# Designing a minibinder for a TerB family protein

The target was a TerB family tellurite resistance protein from Myxococcota.

Target sequence: MFDDLTPAERLSLLKLVCSFAWVDHEVDEREKEFVRDLLARLELGEAEQREVEGWLEDPPPSDALDEVPPAHRRLFVSTARRLLDADGKVTDDEAQQMALLELLEGAGPLYG

Starting binder sequence: MSKAFRIFLELFEAKRERGVKNGREFIDLAEEVFERNKPEVDSREDIFILILFFSLTLIIYLKSERRQ

Every structure and binding outcome described here was predicted by computation, and none was measured.

## 1. F53W and L62F

Introducing F53W and L62F into the starting binder increased predicted affinity. In the binder's third helix, F53 had rested against target H72 and F76, whereas the larger tryptophan met L75, T79, L100 and L104. Binder F62 kept the leucine's contacts with target R30 and E31. The binder also shifted, bringing its first helix against target L101, L104 and E105. Tryptophan's broad ring may suit this largely nonpolar surface, but neither mutation was tested alone. The design became the current lead.

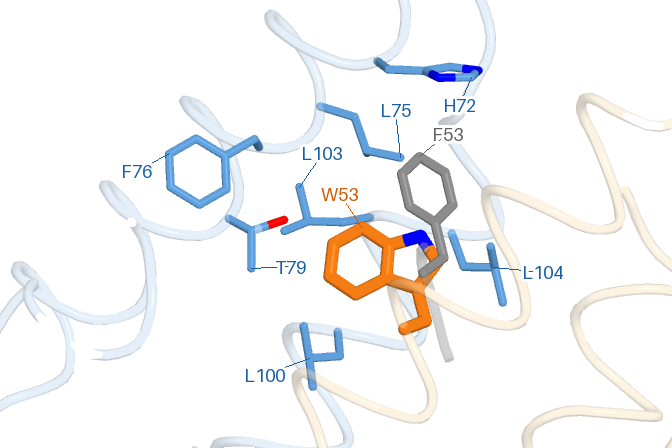
F53W, with the old side chain in gray, the new one in orange and target residues, including H72, F76, L100 and L104, in blue. Only one of the repeated predictions is pictured each time, with dashes for its possible hydrogen bonds; the discussion ignores those that don't recur across predictions.

## 2. R16H

With R16H, predicted affinity was essentially unchanged. Arginine in the binder's first helix had formed a salt bridge with target E94, which histidine only grazed. Either that bridge contributed little or a new one, between binder R67 and target D24, made up for it. The mutation was not kept.

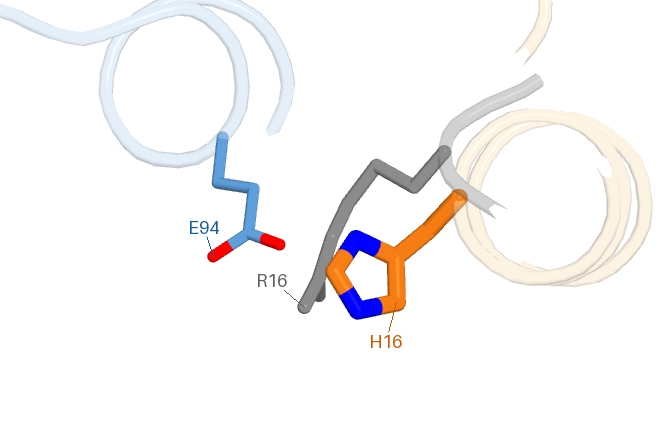
R16H beside target E94.

## 3. E31P

E31P was predicted to destabilize the complex. In the binder's second helix, glutamate had touched target M1 and paired with R41, while proline lay against target F2 instead. Proline carries no charge and lacks the amide hydrogen that helical hydrogen bonding uses, so both the lost salt bridge and a strained helix could have contributed. The current lead stood.

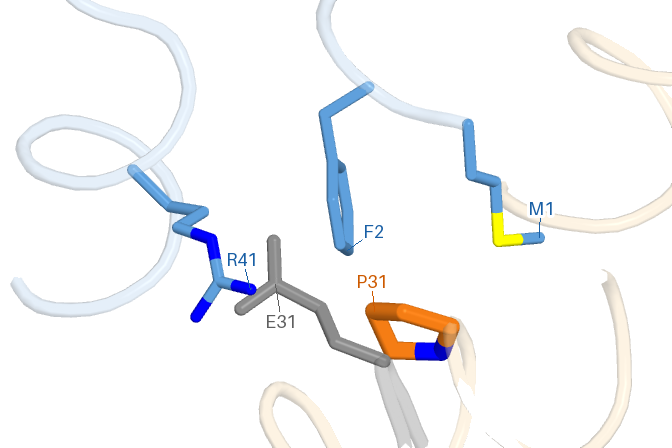
E31P with target M1, F2 and R41.

## 4. I47Y

Predicted affinity fell with I47Y, and the mutation was dropped. Isoleucine, early in the binder's third helix, had only brushed target D4 and L5. Tyrosine made fuller contact with D4, but binder W53 lost touch with target L100. An aromatic ring probably gains little against an aspartate, although the contacts gave no clear cause for the decline.

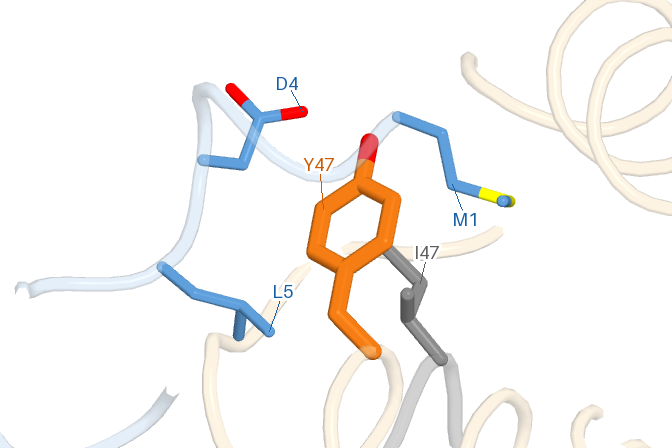
I47Y near target M1, D4 and L5.

## 5. F26W

The F26W design was predicted to bind about as tightly as the current lead and did not replace it. In the binder's second helix, tryptophan turned a glancing contact with target F34 into a firmer one. Meanwhile, the first helix exchanged contacts with target L101, L104 and E105 for others with L75 and F76. Gains and losses may have cancelled.

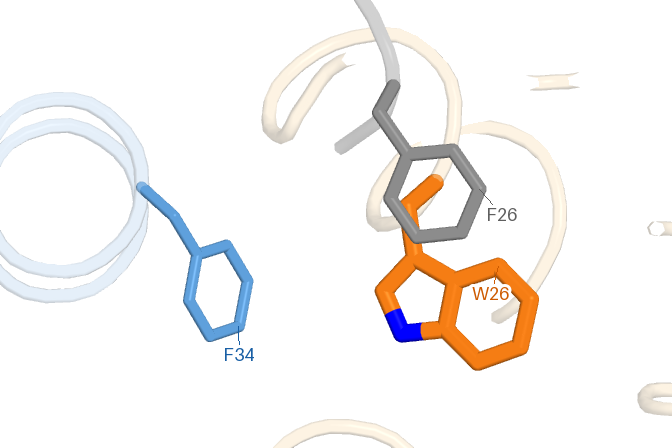
F26W next to target F34.

## 6. E31L and F48L

Together, E31L and F48L decreased predicted affinity. Binder L31 still touched target R41 but could not form the glutamate's salt bridge. In the third helix, binder F48 had spanned target L5, E9, S12, L13 and L16, of which the smaller leucine reached only L5 and E9. Either loss could explain the result, and neither mutation was retained.

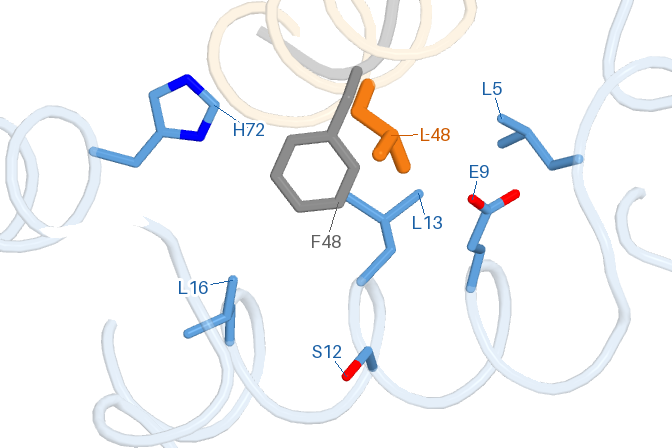
F48L among target L5, E9, S12, L13 and L16.

## 7. F12Q and R67E

Combining F12Q with R67E left predicted affinity about the same. Glutamine in the binder's first helix lay against target Q97, as phenylalanine had. Near the binder's C terminus, the charge reversal swapped a marginal contact with target D24 for an equally faint one with G88. Neither original side chain appeared essential in this setting, and the current lead stayed as it was.

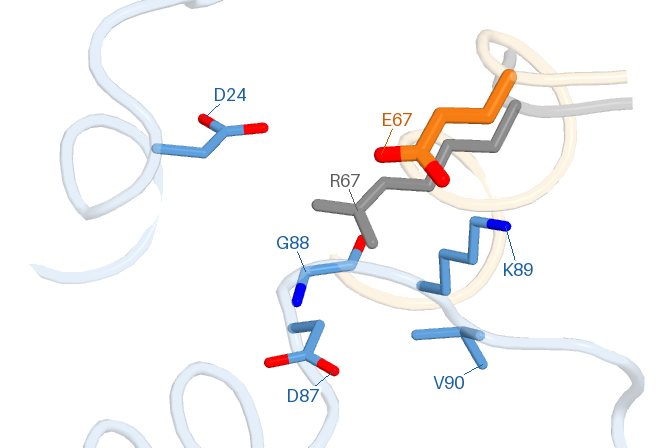
R67E with target D24, D87, G88, K89 and V90.

## 8. K63L

K63L made predicted affinity fall sharply and was discarded. Late in the binder's third helix, lysine had formed salt bridges with target D24 and E31 and hydrogen bonds to the backbone of A21 and E26. The leucine variant could not be placed reliably on the target, so its contacts were unknown. A hydrocarbon side chain can make none of those polar bonds, which suggests that the lysine's ammonium group anchored the binder at this acidic site.

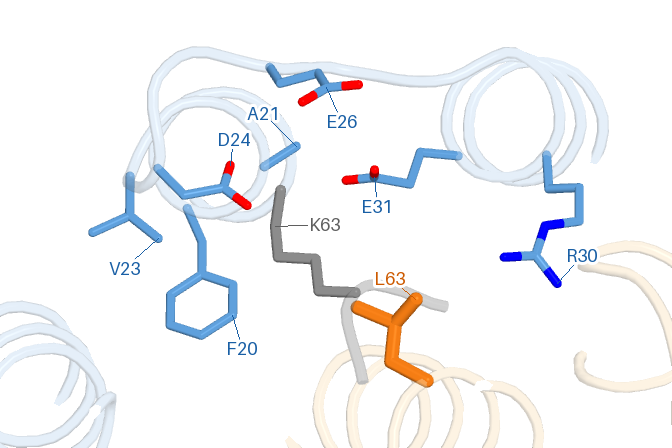
K63L laid onto the earlier design's pose, with target A21, D24, E26 and E31.

## 9. I59M and R66E

The design carrying I59M and R66E was predicted to bind far more weakly. Both positions lie in the binder's third helix. Methionine kept the isoleucine's contacts with target F20, A21, E31 and F34 and added V17. Binder R66 had formed salt bridges with target D24, E26, D28 and E31, whereas glutamate paired with target R30 but sat near the negative charge of D28. The binder also moved on the target. Charge reversal seems the likelier cause, though it was not isolated. Both mutations were set aside.

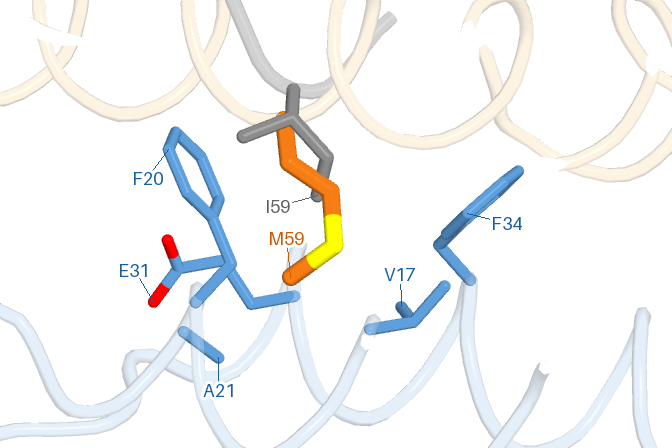
I59M among target V17, F20, A21, E31 and F34.

## 10. F5L and S55E

Predicted affinity decreased with F5L and S55E, so the current lead remained. In the binder's first helix, residue 5 left target L101 and E105 for L75 and T79. In the third, S55 had touched target F34, while glutamate extended to L13 and L38. Placing a carboxylate between leucines probably cost hydration without supplying a polar partner, although the loss of the F5 ring may also have mattered.

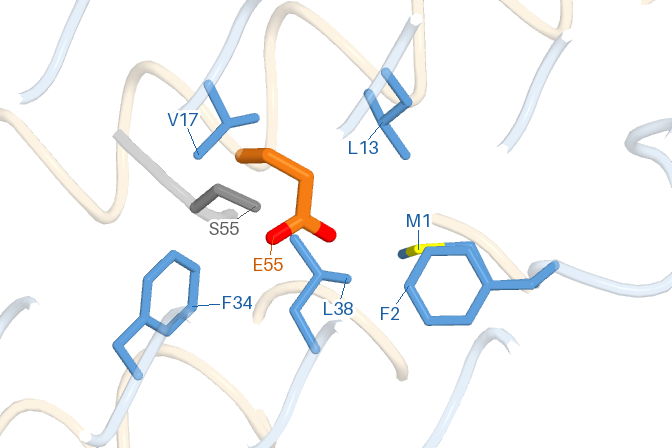
S55E with target F2, L13, V17, F34 and L38.

## 11. F26Y and K63Q

F26Y and K63Q were together predicted to destabilize the complex severely, and neither was kept. No dependable binding arrangement emerged, leaving the new contacts unknown. Binder F26 had only skimmed target F34, whereas K63 had been bonded into the acidic site. Glutamine can donate hydrogen bonds but is neutral. Taken with K63L, the result pointed to a need for lysine's charge, though F26Y could have played a part.

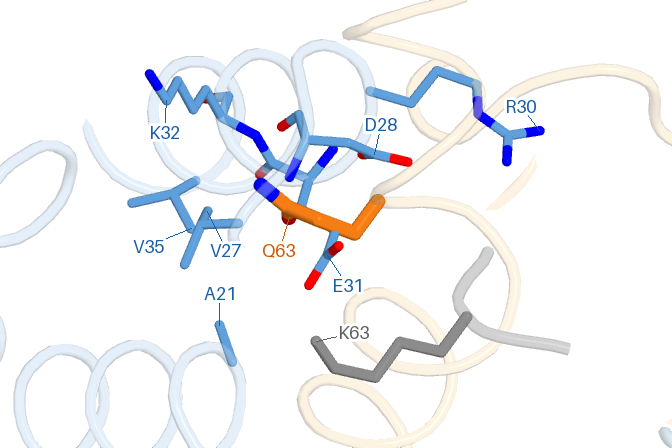
K63Q superimposed on the earlier design's pose, with target A21, D28, R30 and E31.

## 12. S55L

With S55L alone, predicted affinity rose. The small serine in the binder's third helix had reached only target F34, but leucine also engaged F2, L13, V17 and L38. It apparently filled a hydrophobic pocket that serine had left underused and that glutamate had matched poorly. Elsewhere, binder S2 gained a backbone hydrogen bond to target E105, and binder A4 and D46 met target Y111 and L110, respectively. This design became the current lead.

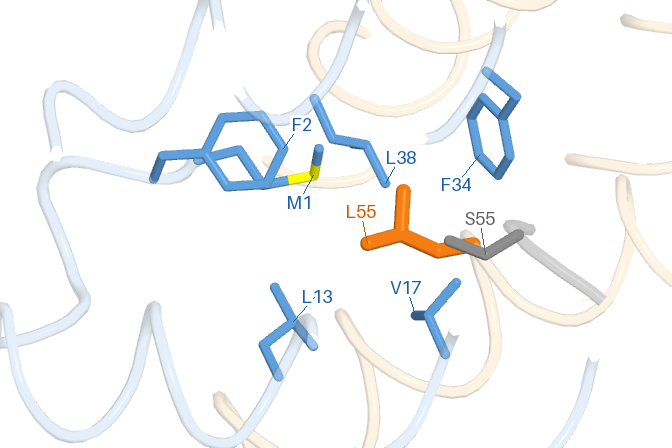
S55L among target F2, L13, V17, F34 and L38.

## 13. L11G and A14E

Adding L11G and A14E to the new lead decreased predicted affinity. Neither position in the binder's first helix had a consistent target contact before or after. Even so, the salt bridge from binder K15 to target D93 disappeared, as did the backbone hydrogen bond from binder R24 to target D37. Glycine is a poor helix former and may have loosened the binder's fold. The pair was dropped.

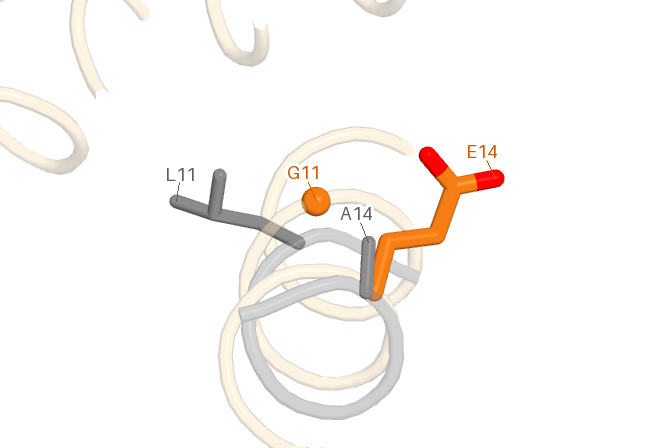
L11G and A14E, with no target residue near enough to be drawn.

## 14. L11G and G19Y

When L11G was paired with G19Y, predicted affinity fell, and the current lead was retained. Binder residue 19 lies in the loop after the first helix and, like residue 11, made no lasting target contact in either form. Backbone hydrogen bonds from binder S2 and R24 to the target were lost. A second decline involving L11G hinted at a structural role for the leucine, without proving one.

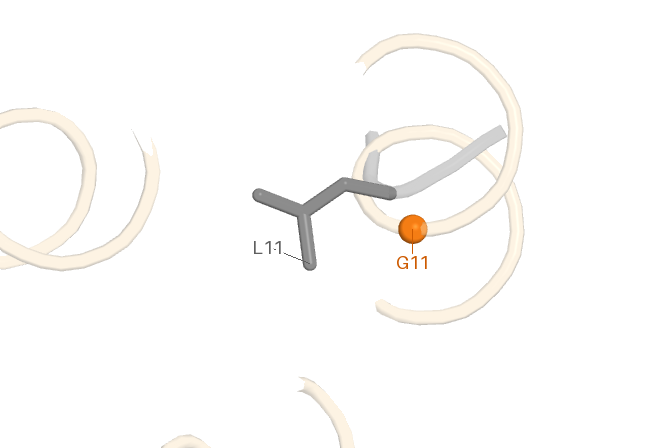
L11G, with no target residue within drawing range.

## 15. E25F

The E25F design was predicted to bind more weakly and was not adopted. Neither side chain at this position in the binder's second helix touched the target steadily. The binder nevertheless shifted, and its S2, A4 and F5 lost contacts with target E105, Y111 and L101, respectively. Local contacts did not explain the movement.

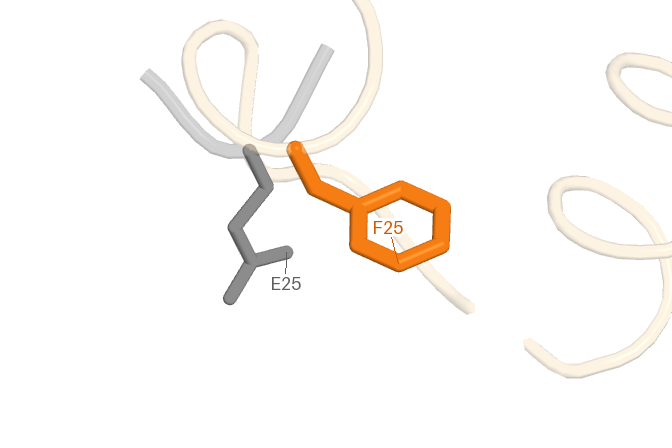
E25F, with the old binder laid onto the new pose and no target residue close enough to show.

## 16. F48I and L55I

F48I and L55I produced a large decrease in predicted affinity. Binder I55 touched the same pocket residues as leucine had. Binder I48, however, only grazed target L5 and E9 and gave up the phenylalanine's contacts with S12, L13 and L16. Losing the ring was the more evident explanation, although isoleucine's different branching at position 55 might have added to the cost. Neither mutation went forward.

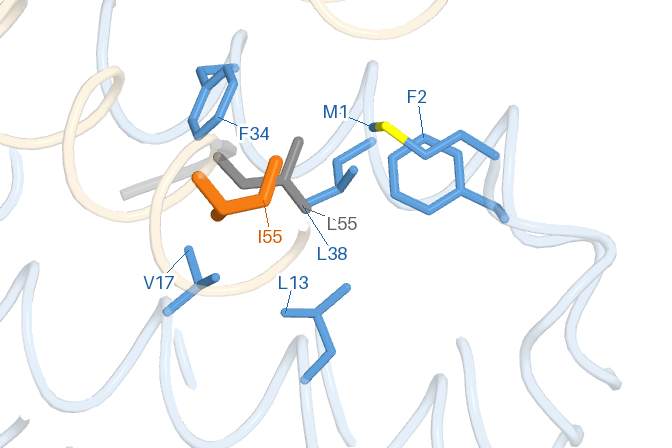
L55I with target F2, L13, V17, F34 and L38.

## 17. F12S and F48I

With F12S and F48I, predicted affinity fell steeply, and the current lead held. Binder S12 kept the phenylalanine's contact with target Q97 but lost L101, while binder I48 retained only target L5. Every design that shrank F48 had now covered less of this patch and fared worse. That pattern argued for a broad aromatic side chain, although each design had carried a second mutation.

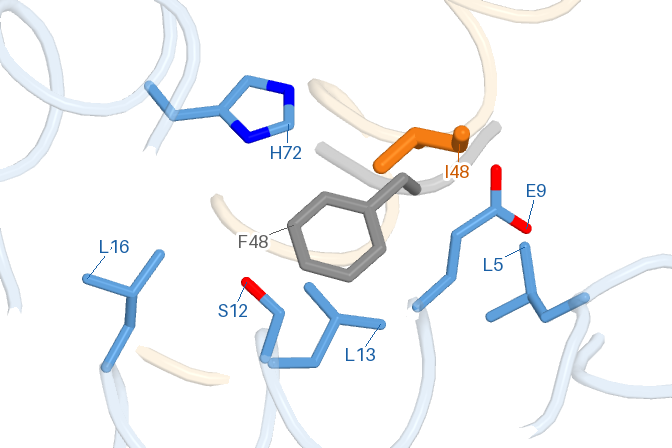
F48I near target L5, E9, S12, L13 and L16.

## 18. L56I

L56I made no appreciable difference to predicted affinity and was not kept. In the binder's third helix, isoleucine preserved the leucine's contacts with target F20 and F76 but lost V17. Binder R16 also gained a salt bridge with target E94. Either aliphatic shape seemed adequate against the aromatic rings.

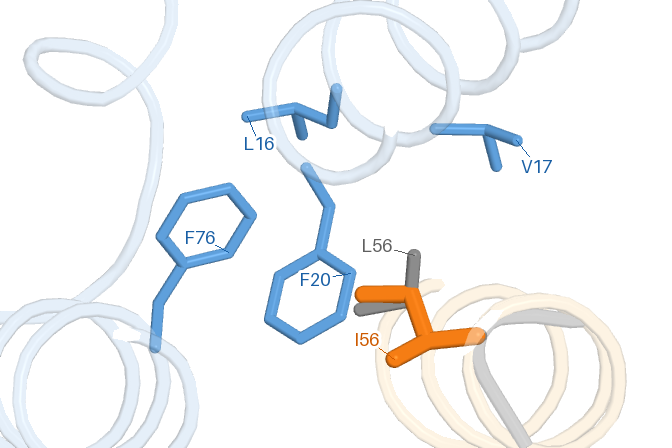
L56I beside target L16, V17, F20 and F76.

## 19. I27T and L50I

I27T with L50I was predicted to destabilize the complex. In the binder's second helix, I27 had lain against target F2, F34, D37, L38 and R41, of which the smaller, more polar threonine kept only F2 and R41. Binder residue 50, in the third helix, had no persistent target contact in either form. Lost nonpolar packing at position 27 was the likelier cause, though L50I could have affected the fold. Both were discarded.

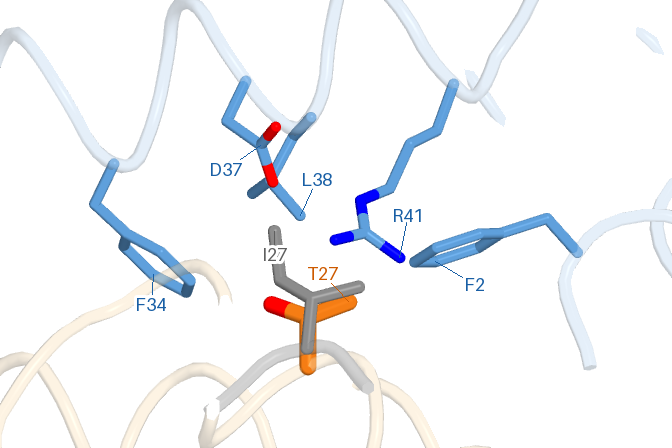
I27T with target F2, F34, D37, L38 and R41.

## The final design

The best design overall was design 12, which carried F53W, S55L and L62F. It was predicted to bind far more tightly than the starting binder, and its interface was modelled with confidence.

Final binder sequence: MSKAFRIFLELFEAKRERGVKNGREFIDLAEEVFERNKPEVDSREDIFILILWFLLTLIIYFKSERRQ

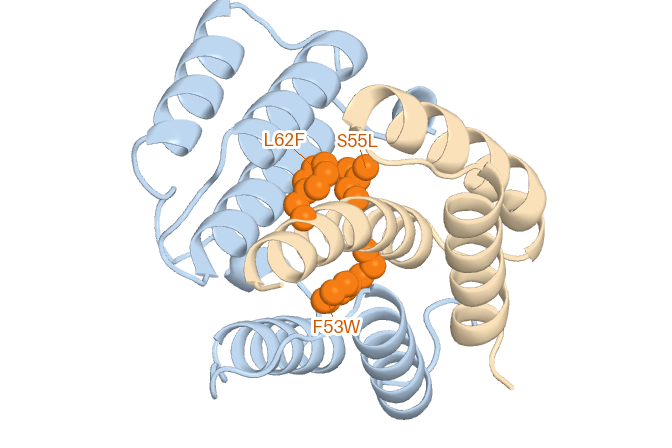
The whole final complex, with the target in pale blue, the binder in pale orange and the side chains that differ from the start as orange spheres.

## What this target wants from a binder

The predictions favored a binder whose third helix laid hydrophobic side chains along the target and ended in positive charge. Leucine at binder position 55, in the pocket of target F2, L13, V17, F34 and L38, gave the only gain traced to a single mutation. Lysine at 63 appeared critical beside target D24 and E31. Paired mutations also supported arginine at 66 for the same acidic site, phenylalanine at 48 for the patch around target L13 and L16, and isoleucine at 27 in the second helix. Binder W53 and F62 were favored as a pair, and position 56 accepted leucine or isoleucine.

The predictions disfavored designs that removed positive charge at binder position 63 or 66, put an acid at 55, shrank residue 27 or 48, placed tyrosine at 47, or replaced binder E31. Designs with glycine at 11 or phenylalanine at 25 also lost predicted affinity, so even positions with no steady target contact called for care.